A tyrosine on a strand, near two helix-borne phenylalanines and flanked in sequence by lysines, gave this site its character: aromatic surface beside positive charge. It belonged to thioredoxin domain-containing protein 9, the target of a nanobody that we will follow mutation by mutation. Nothing here was measured, and every structure and outcome was a prediction.

Here is the target: MLQLKDQLQQLNDHQLKGYGTYCEIKKEKDLLDLTVKERNVIVHFFKADFKLCKLMDSHLEALAEKHFGTKFAKVSVEVAKFCVGKFGIKVLPAILVFIDAKYKDRIIGFEELGNNENFTTEMLERRLAKSGVILLPDVQPQENKTLLGYDRRKPDEESDDEDY

And here is the starting nanobody: QVQLQESGGGLVQTGGSLRLSCKASGRTSDIFRMAWSRQAPGKQREFVASIWTAGDYPYYSGSVKGRFTVSRDNAKETVYLQMNDLKPEDSAVYYCAALVVPPDSSGGSNADYWGRGTQVTVSS

The two are predicted to dock like this:
């Protein structure tokens, strides 16, 4: 009874925060705040006239409805100029992944999705699960590198995923 | 690699103020965000404040919002934590952290870099 009540309260809190939907962020400050205050965050950087970004939108919207524990958002590159510069976003669509306020992964264009626009929602889902930002039963998150060569240093107790 | 050095800790009376500094050196251009965390004896490390290297995007934990201010001096590669209206529960070792963007072609590490910490003690 008490554990069920706590789970229902958590679900209600997530619905109030917009989990389960895929929303556009209109101000870069709100993007920066989102990545710090929410545990699992996926951000799609888009340009309004770019057909491939609209294709990515359709996949991410479906995943947002499925993965209720993860915040899915998009932002125009015209709005997020600091992030575009700092993270070197030069090819669209681009997805950045933040977990526990840390930058953990990126997906740029379609290179890791069969290198063409005909990828499935499941292909994107499995690729995102490798970062740990969403959970699938048969996918283990990669710790020491991203598909782009990221090396995650967590050999002992010196890392604290909740401190920033 | 990024190295961090905290300074400015010490003993202060309740209601007093301290200013902590964290100087970053090494590959500081990879840093996208600097953060302060703290750990009191017997407790888990907790987030205090952070600032993106874009300057004016601070974020605070609820326990310090309104009392603490984080800021950054771009020319000195230094982040500050101005702590006002200090309370005994603010006593802790304060740690500075740097969050980095790895290089594009990387076999490099995704590392949070941490300083050694500086002690803040607030007496009644």
């Amino acid at each position: 009874m008490l554990q069920l009540k706590d789970q229902l309260q958590q679900l209600n809190d997530h619905q109030l925060k917009g989990y389960g939907t895929y929303c556009e962020i209109k101000k870069e400050k709100d993007l920066l705040d989102l990545t710090v205050k929410e545990r699992n965050v996926i951000v799609h950087f888009f340009k309004a006239d770019f057909k491939l970004c609209k294709l990515m939108d359709s996949h991410l919207e479906a995943l947002a409805e499925k993965h209720f524990g993860t915040k899915f958002a998009k932002v125009s590159v015209e709005v997020a100029k600091f992030c575009v510069g700092k993270f070197g976003i030069k090819v669209l669509p681009a997805i950045l992944v933040f977990i526990d306020a840390k930058y953990k992964d990126r997906i740029i264009g379609f290179e890791e999705l069969g290198n063409n626009e005909n990828f499935t929602t499941e292909m994107l889902e499995r690729r995102l699960a490798k970062s740990g930002v969403i959970l699938l039963p048969d996918v283990q998150p990669q710790e020491n590198k991203t598909l782009l060569g990221y090396d995650r240093r967590k050999p002992d107790e010196e890392s604290d995923d909740e401190d920033y | 690699q990024v190295q961090l050095q905290e300074s400015g800790g010490g003993l202060v009376q309740t209601g007093g103020s301290l200013r902590l500094s964290c100087k970053a050196s090494g590959r500081t251009s990879d840093i996208f965000r600097m953060a302060w965390s703290r750990q009191a004896p017997g407790k888990q490390r907790e987030f205090v404040a952070s600032i993106w290297t874009a300057g004016d995007y601070p974020y605070y934990s609820g326990s310090v919002k309104g009392r603490f201010t984080v800021s950054r001096d771009n020319a000195k590669e230094t982040v500050y934590l101005q702590m006002n209206d200090l309370k005994p529960e603010d006593s802790a070792v304060y740690y500075c952290a740097a969050l980095v963007v790895p290089p594009d072609s990387s076999g490099g590490s995704n590392a949070d870099y941490w300083g050694r910490g500086t002690q803040v003690t607030v007496s009644s």

Numbering runs sequentially along each chain, without an antibody scheme. Each step was made on the working design, the best so far, and compared with it.

Step 1 combined L99I and G107A in CDR3. Leu99 had grazed the target's Ala101 and Tyr164, and Gly107 its Gly149. The variant was a far poorer predicted binder, with no reliable pose. Such faint contacts did not explain the loss, and neither mutation could be singled out.

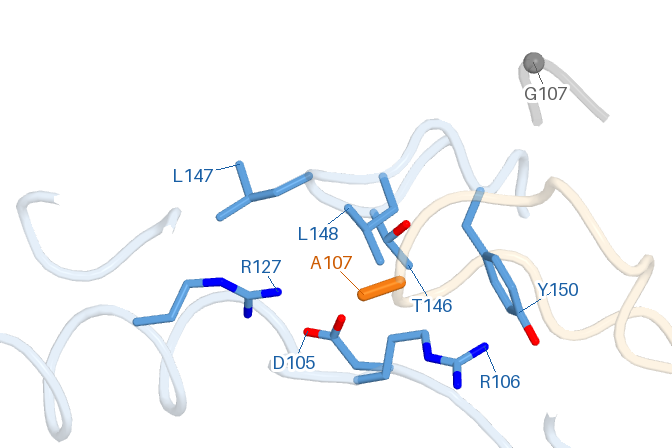
G107A overlaid on the earlier pose near target Asp105, Arg106 and Leu148, with the old side chain gray, the new one orange and target residues blue. Here and below, any dashes link polar atoms that lie close in one sampled model; a bond that most other predictions lack is treated as absent in the text.

Step 2, L99A, shortened the same leucine beside the target's Ala101 and Tyr164. The modelled interaction stayed about as strong. The pose shifted and alanine made no lasting contact, suggesting that the leucine had contributed little.

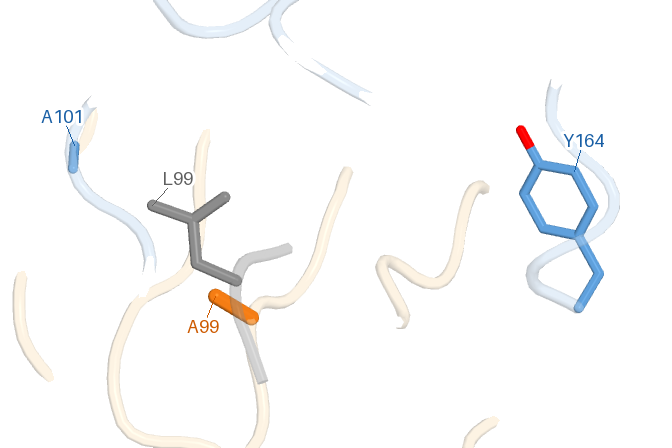
L99A with target Ala101 and Tyr164.

Step 3 paired S106T with N110G. Ser106 had brushed the target's Leu148, and Asn110 its Tyr103, Lys104, Tyr150 and Arg153. Predicted binding hardly changed. Thr106 found no steady partner, while Gly110 formed a backbone hydrogen bond with target Tyr103 and the binder's Ser109 engaged target Lys104. New contacts evidently did not guarantee a gain.

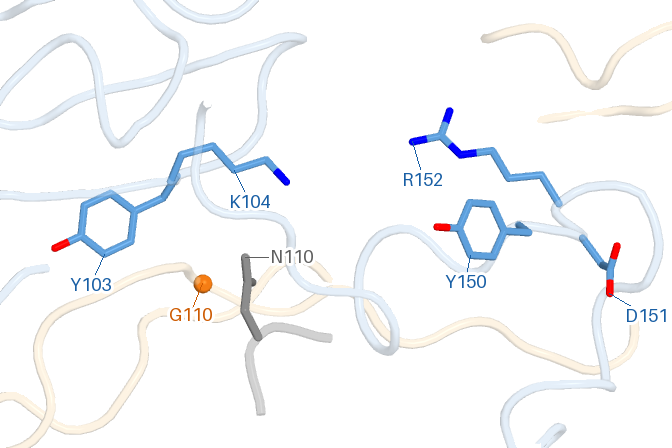
N110G with target Tyr103, Lys104 and Tyr150.

Step 4 brought R33P and G108S. Arg33, in CDR1, had rested against the target's Val36 and Ala101 and hydrogen-bonded to the backbone of its Ala101 and Tyr164; Gly108 had only skimmed its Gly149. The pair was predicted to destabilize the complex severely, and no dependable pose emerged. Proline lacks arginine's reach and hydrogen-bond donors, making it the likelier cause, though it was never tested alone.

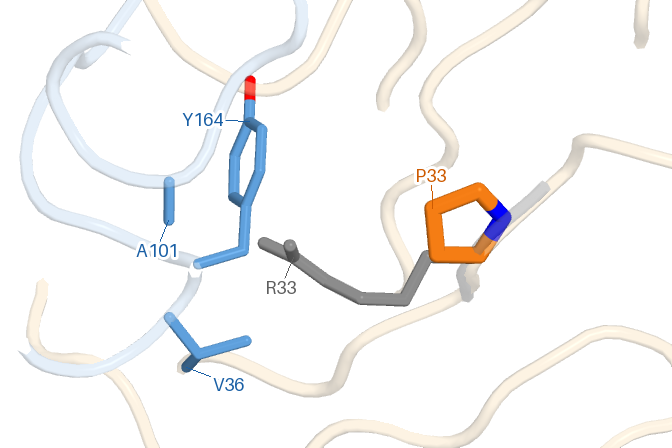
R33P overlaid on the earlier pose, with target Val36, Ala101 and Tyr164.

In step 5, S109T replaced a serine that lightly touched the target's Arg153. The result was neither a better nor a poorer predicted binder. Threonine grazed target Lys145 and Thr146 in a shifted pose, and the binder's Val101 left target Tyr103. An extra methyl group apparently offered little.

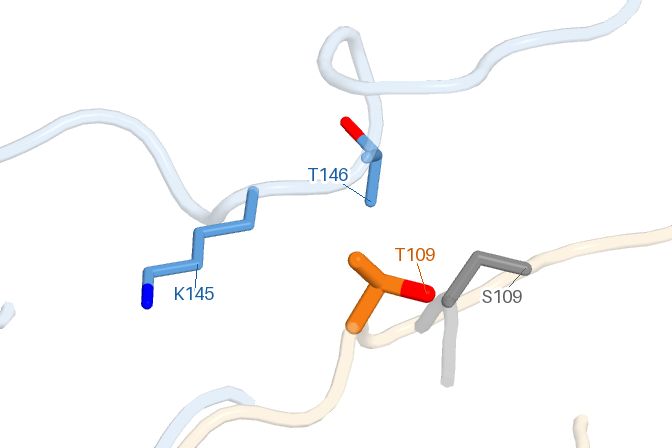
S109T with target Lys145 and Thr146, the old binder overlaid on the new pose.

Step 6 joined Y59K and V100P. Tyr59, in CDR2, had lain against the target's Val36 and Lys37, while Val100 had just reached its Tyr103. The modelled interaction got much weaker, leaving no trustworthy pose. Lysine may have been repelled by target Lys37, or proline may have distorted CDR3. The working design was still the original.

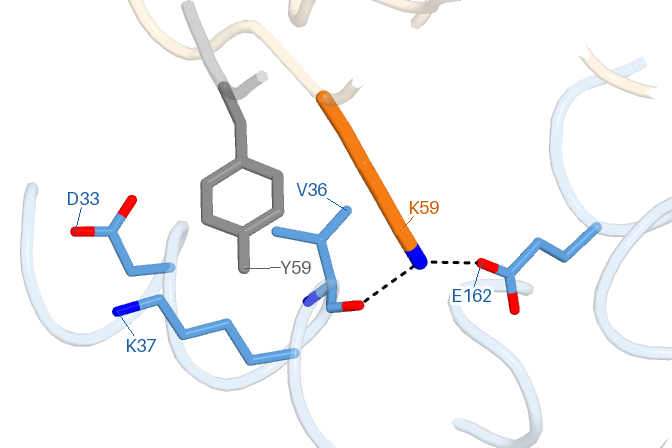
Y59K with target Asp33, Val36 and Lys37.

Step 7, S109D, returned to the serine near the target's Arg153. This variant was predicted to bind better and became the working design. The pose adjusted, and Asp109 formed a salt bridge with target Lys104. Since neutral threonine had made no difference, negative charge facing a basic stretch was the likely advantage.

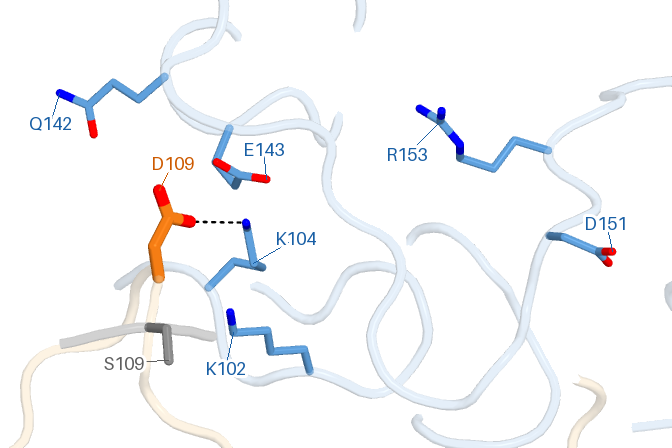
S109D with target Lys102, Lys104 and Arg153.

Step 8 was G107I, at a glycine now skimming the target's Tyr103, Lys104 and Asp105. Predicted binding weakened. Isoleucine leaned on target Asp105, and despite gains elsewhere, the binder's Trp52 lost target Val36 and its Ser105 lost a backbone hydrogen bond with target Arg106. The loop may have needed glycine's small size or flexibility.

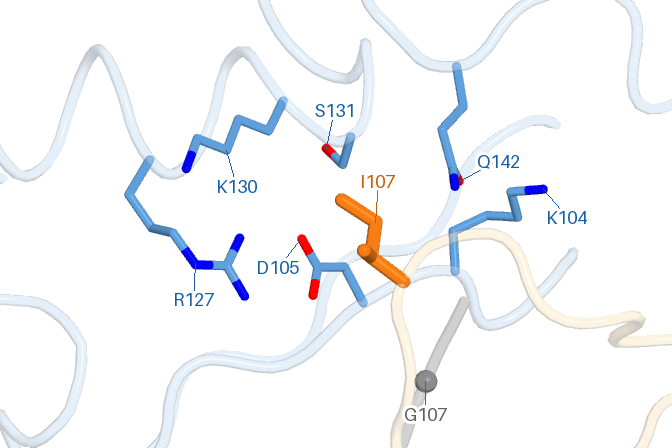
G107I with target Lys104 and Asp105, the old binder overlaid on the new pose.

Step 9 combined L99R and G107F, where the leucine had grazed the target's Ala101 and Lys102, and the glycine its Tyr103 through Asp105. Together they were predicted to destabilize the complex. Arg99 hydrogen-bonded to the backbone of target Ala101 but brought positive charge close to target Lys102. Phe107 spread across target Tyr103 through Arg106, and the binder's Ser105 again lost its hydrogen bond. Repulsion, bulk or both could have been responsible, and the mutations were dropped.

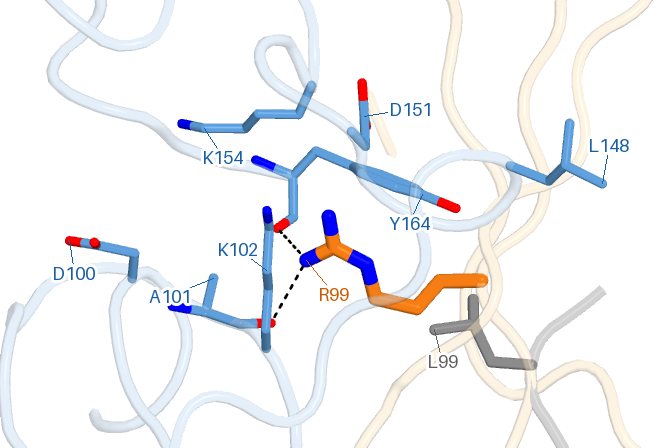
L99R with target Ala101, Lys102 and Tyr164.

Step 10 introduced F32Y and G108P. Phe32 had nestled against the target's Lys86, Phe87 and Tyr103, and Gly108 had made backbone hydrogen bonds with its Tyr103 and Lys104. The modelled interaction got stronger, and both mutations were kept. Tyr32 retained the ring's contacts and added a hydrogen bond to the backbone of target Tyr103. Pro108 gave up glycine's bonds and settled against target Asp105 and Gln142. The added hydroxyl, a stiffer loop or both may have helped.

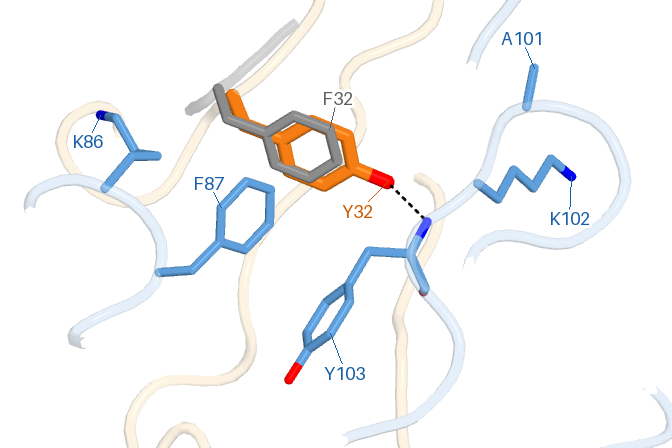
F32Y with target Lys86, Phe87 and Tyr103.

In step 11, Y32M replaced that tyrosine against the target's Lys86, Phe87 and Tyr103. The variant was predicted to bind far worse and could not be placed with confidence. Methionine is hydrophobic but flexible, so this spot probably called for a flat ring.

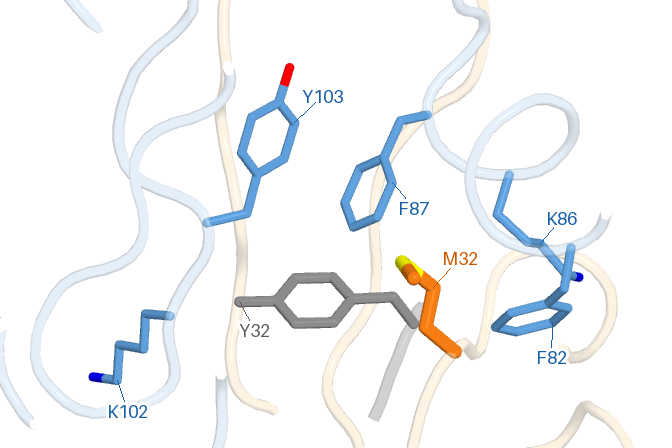
Y32M with target Lys86, Phe87 and Tyr103.

Step 12 paired P102R with N110S. Pro102 had sat against the target's Tyr103, and Asn110 had brushed its Lys104. Out came a better predicted binder, which took over as the working design. Arg102 had no steady partner, but Ser110 touched target Tyr103 and hydrogen-bonded to its backbone, while the binder's Val101 and Asp109 also closed on that tyrosine. The loop seemed to fit it more snugly, although the credit could not be divided between the mutations.

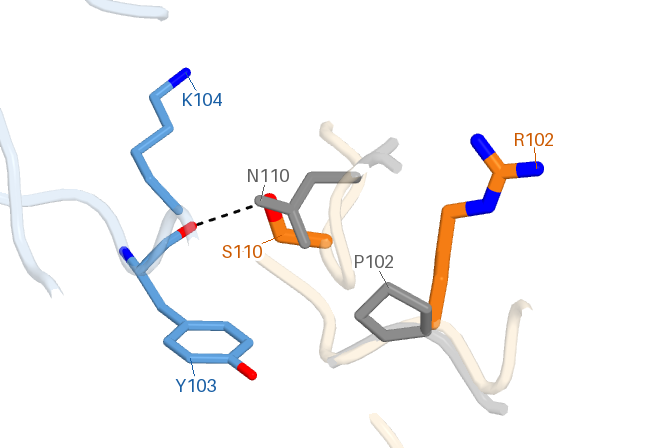
N110S and P102R with target Tyr103 and Lys104, the old binder overlaid on the new pose.

Step 13 made Y32Q and Y59K. Tyr32 had occupied its place against the target's Lys86, Phe87 and Tyr103; Tyr59 by now hydrogen-bonded to the target's Asp33 while contacting its Val36 and Lys37. Predicted binding fell sharply, with no credible pose. Both mutations traded a ring for a flexible polar chain, and either might have been enough.

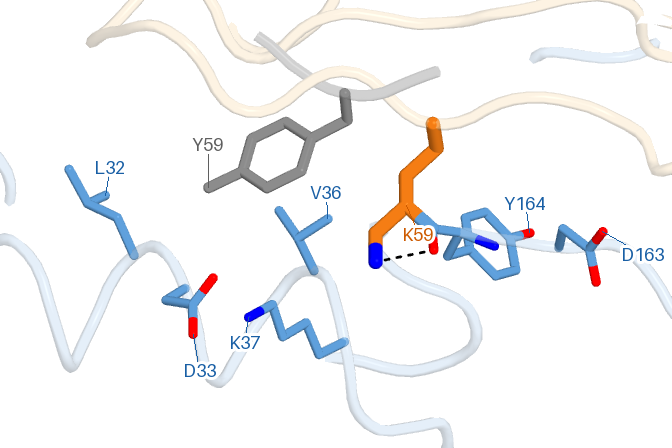
Y59K with target Asp33, Val36 and Lys37.

Step 14, Y32R, changed only the tyrosine facing the target's Lys86, Phe87 and Tyr103. This was predicted to destabilize the complex greatly, and the pose was uncertain. Positive charge near target Lys86 may have hurt, but given the result with neutral methionine, loss of the ring was the simpler explanation.

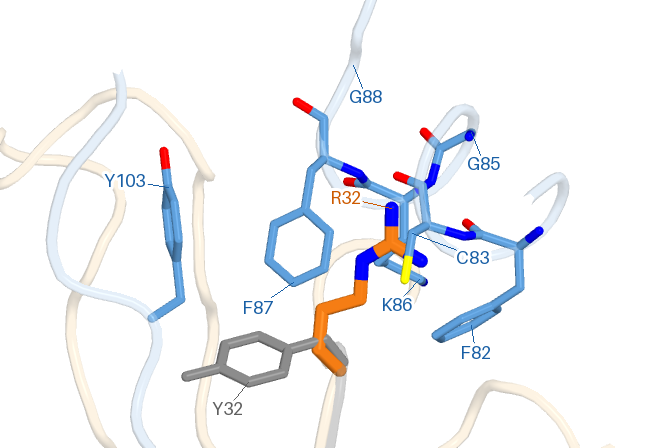
Y32R overlaid on the earlier pose, with target Lys86, Phe87 and Tyr103.

Step 15 was W52F, in CDR2, where tryptophan had covered the target's Leu32, Val36, Phe82 and Phe87. The modelled interaction was essentially unchanged, so the working design stood. Phenylalanine kept those contacts except Phe87, and in the shifted pose the binder's Asp109 lost target Tyr103 and a salt bridge with target Arg106. A smaller ring apparently sufficed, though the contacts did not show why these losses cost so little.

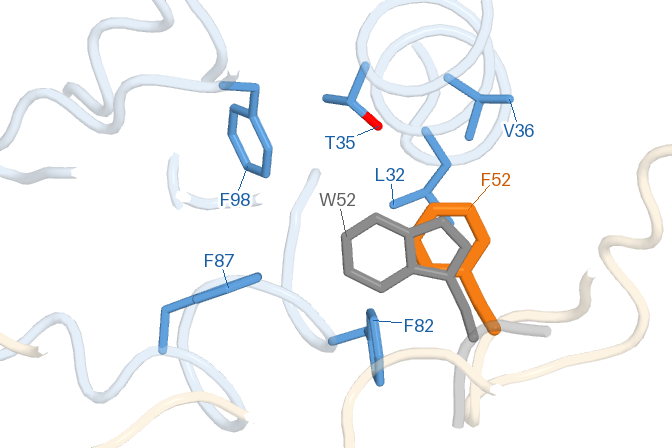
W52F with target Leu32, Val36, Phe82 and Phe87.

Step 16, Y57R, replaced a tyrosine lying along the target's Lys29 and Leu32. The variant was a poorer predicted binder. Arginine kept both contacts and even added a salt bridge with target Asp33, while the binder's Trp52 gained a hydrogen bond to the backbone of target Leu32. Perhaps losing the ring and placing positive charge near target Lys29 outweighed those gains.

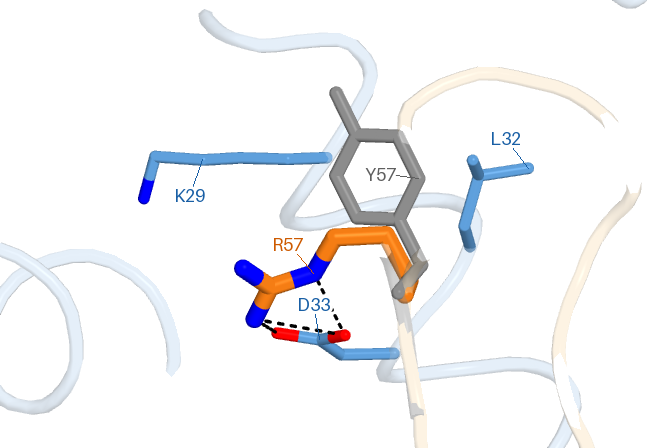
Y57R with target Lys29, Leu32 and Asp33, the old binder overlaid on the new pose.

The best design overall was therefore the one from step 12, carrying F32Y, P102R, G108P, S109D and N110S. It was predicted to bind far better than the start, with a confidently modelled interface.

Its sequence was: QVQLQESGGGLVQTGGSLRLSCKASGRTSDIYRMAWSRQAPGKQREFVASIWTAGDYPYYSGSVKGRFTVSRDNAKETVYLQMNDLKPEDSAVYYCAALVVRPDSSGPDSADYWGRGTQVTVSS

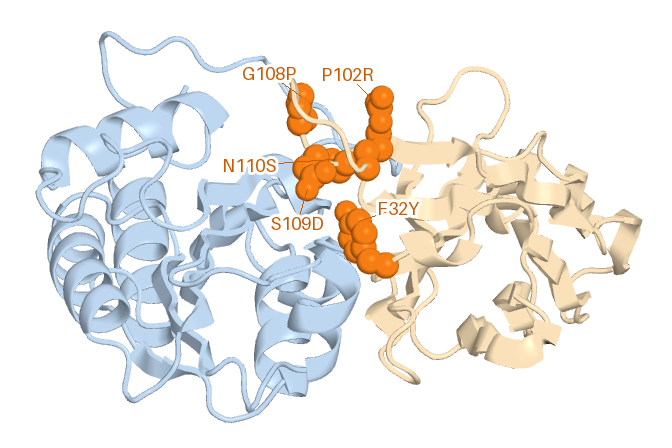
The final complex, with the target pale blue, the binder pale orange and side chains that differ from the start as orange spheres.

So what did this target want? The predictions favored an aromatic ring at binder position 32, tyrosine in the best design, against the target's Lys86, Phe87 and Tyr103. They favored more rings over the helical surface: tryptophan or phenylalanine at 52, and tyrosines at 57 and probably 59. The binder's Ser29 and Ile31 held target Lys86 through backbone hydrogen bonds, and its Arg33 reached target Val36 and the backbone of Ala101. In CDR3, the favored arrangement put Val101 and a small polar Ser110 against target Tyr103, with acidic side chains at 109 and 112 facing the target's Arg106 and Lys102.

The predictions argued against swapping those rings for flexible chains and against enlarging the binder's Gly107. More tentatively, since those mutations came in pairs or also removed a ring, they disfavored proline at binder positions 33 and 100, and new positive charge beside the target's lysines.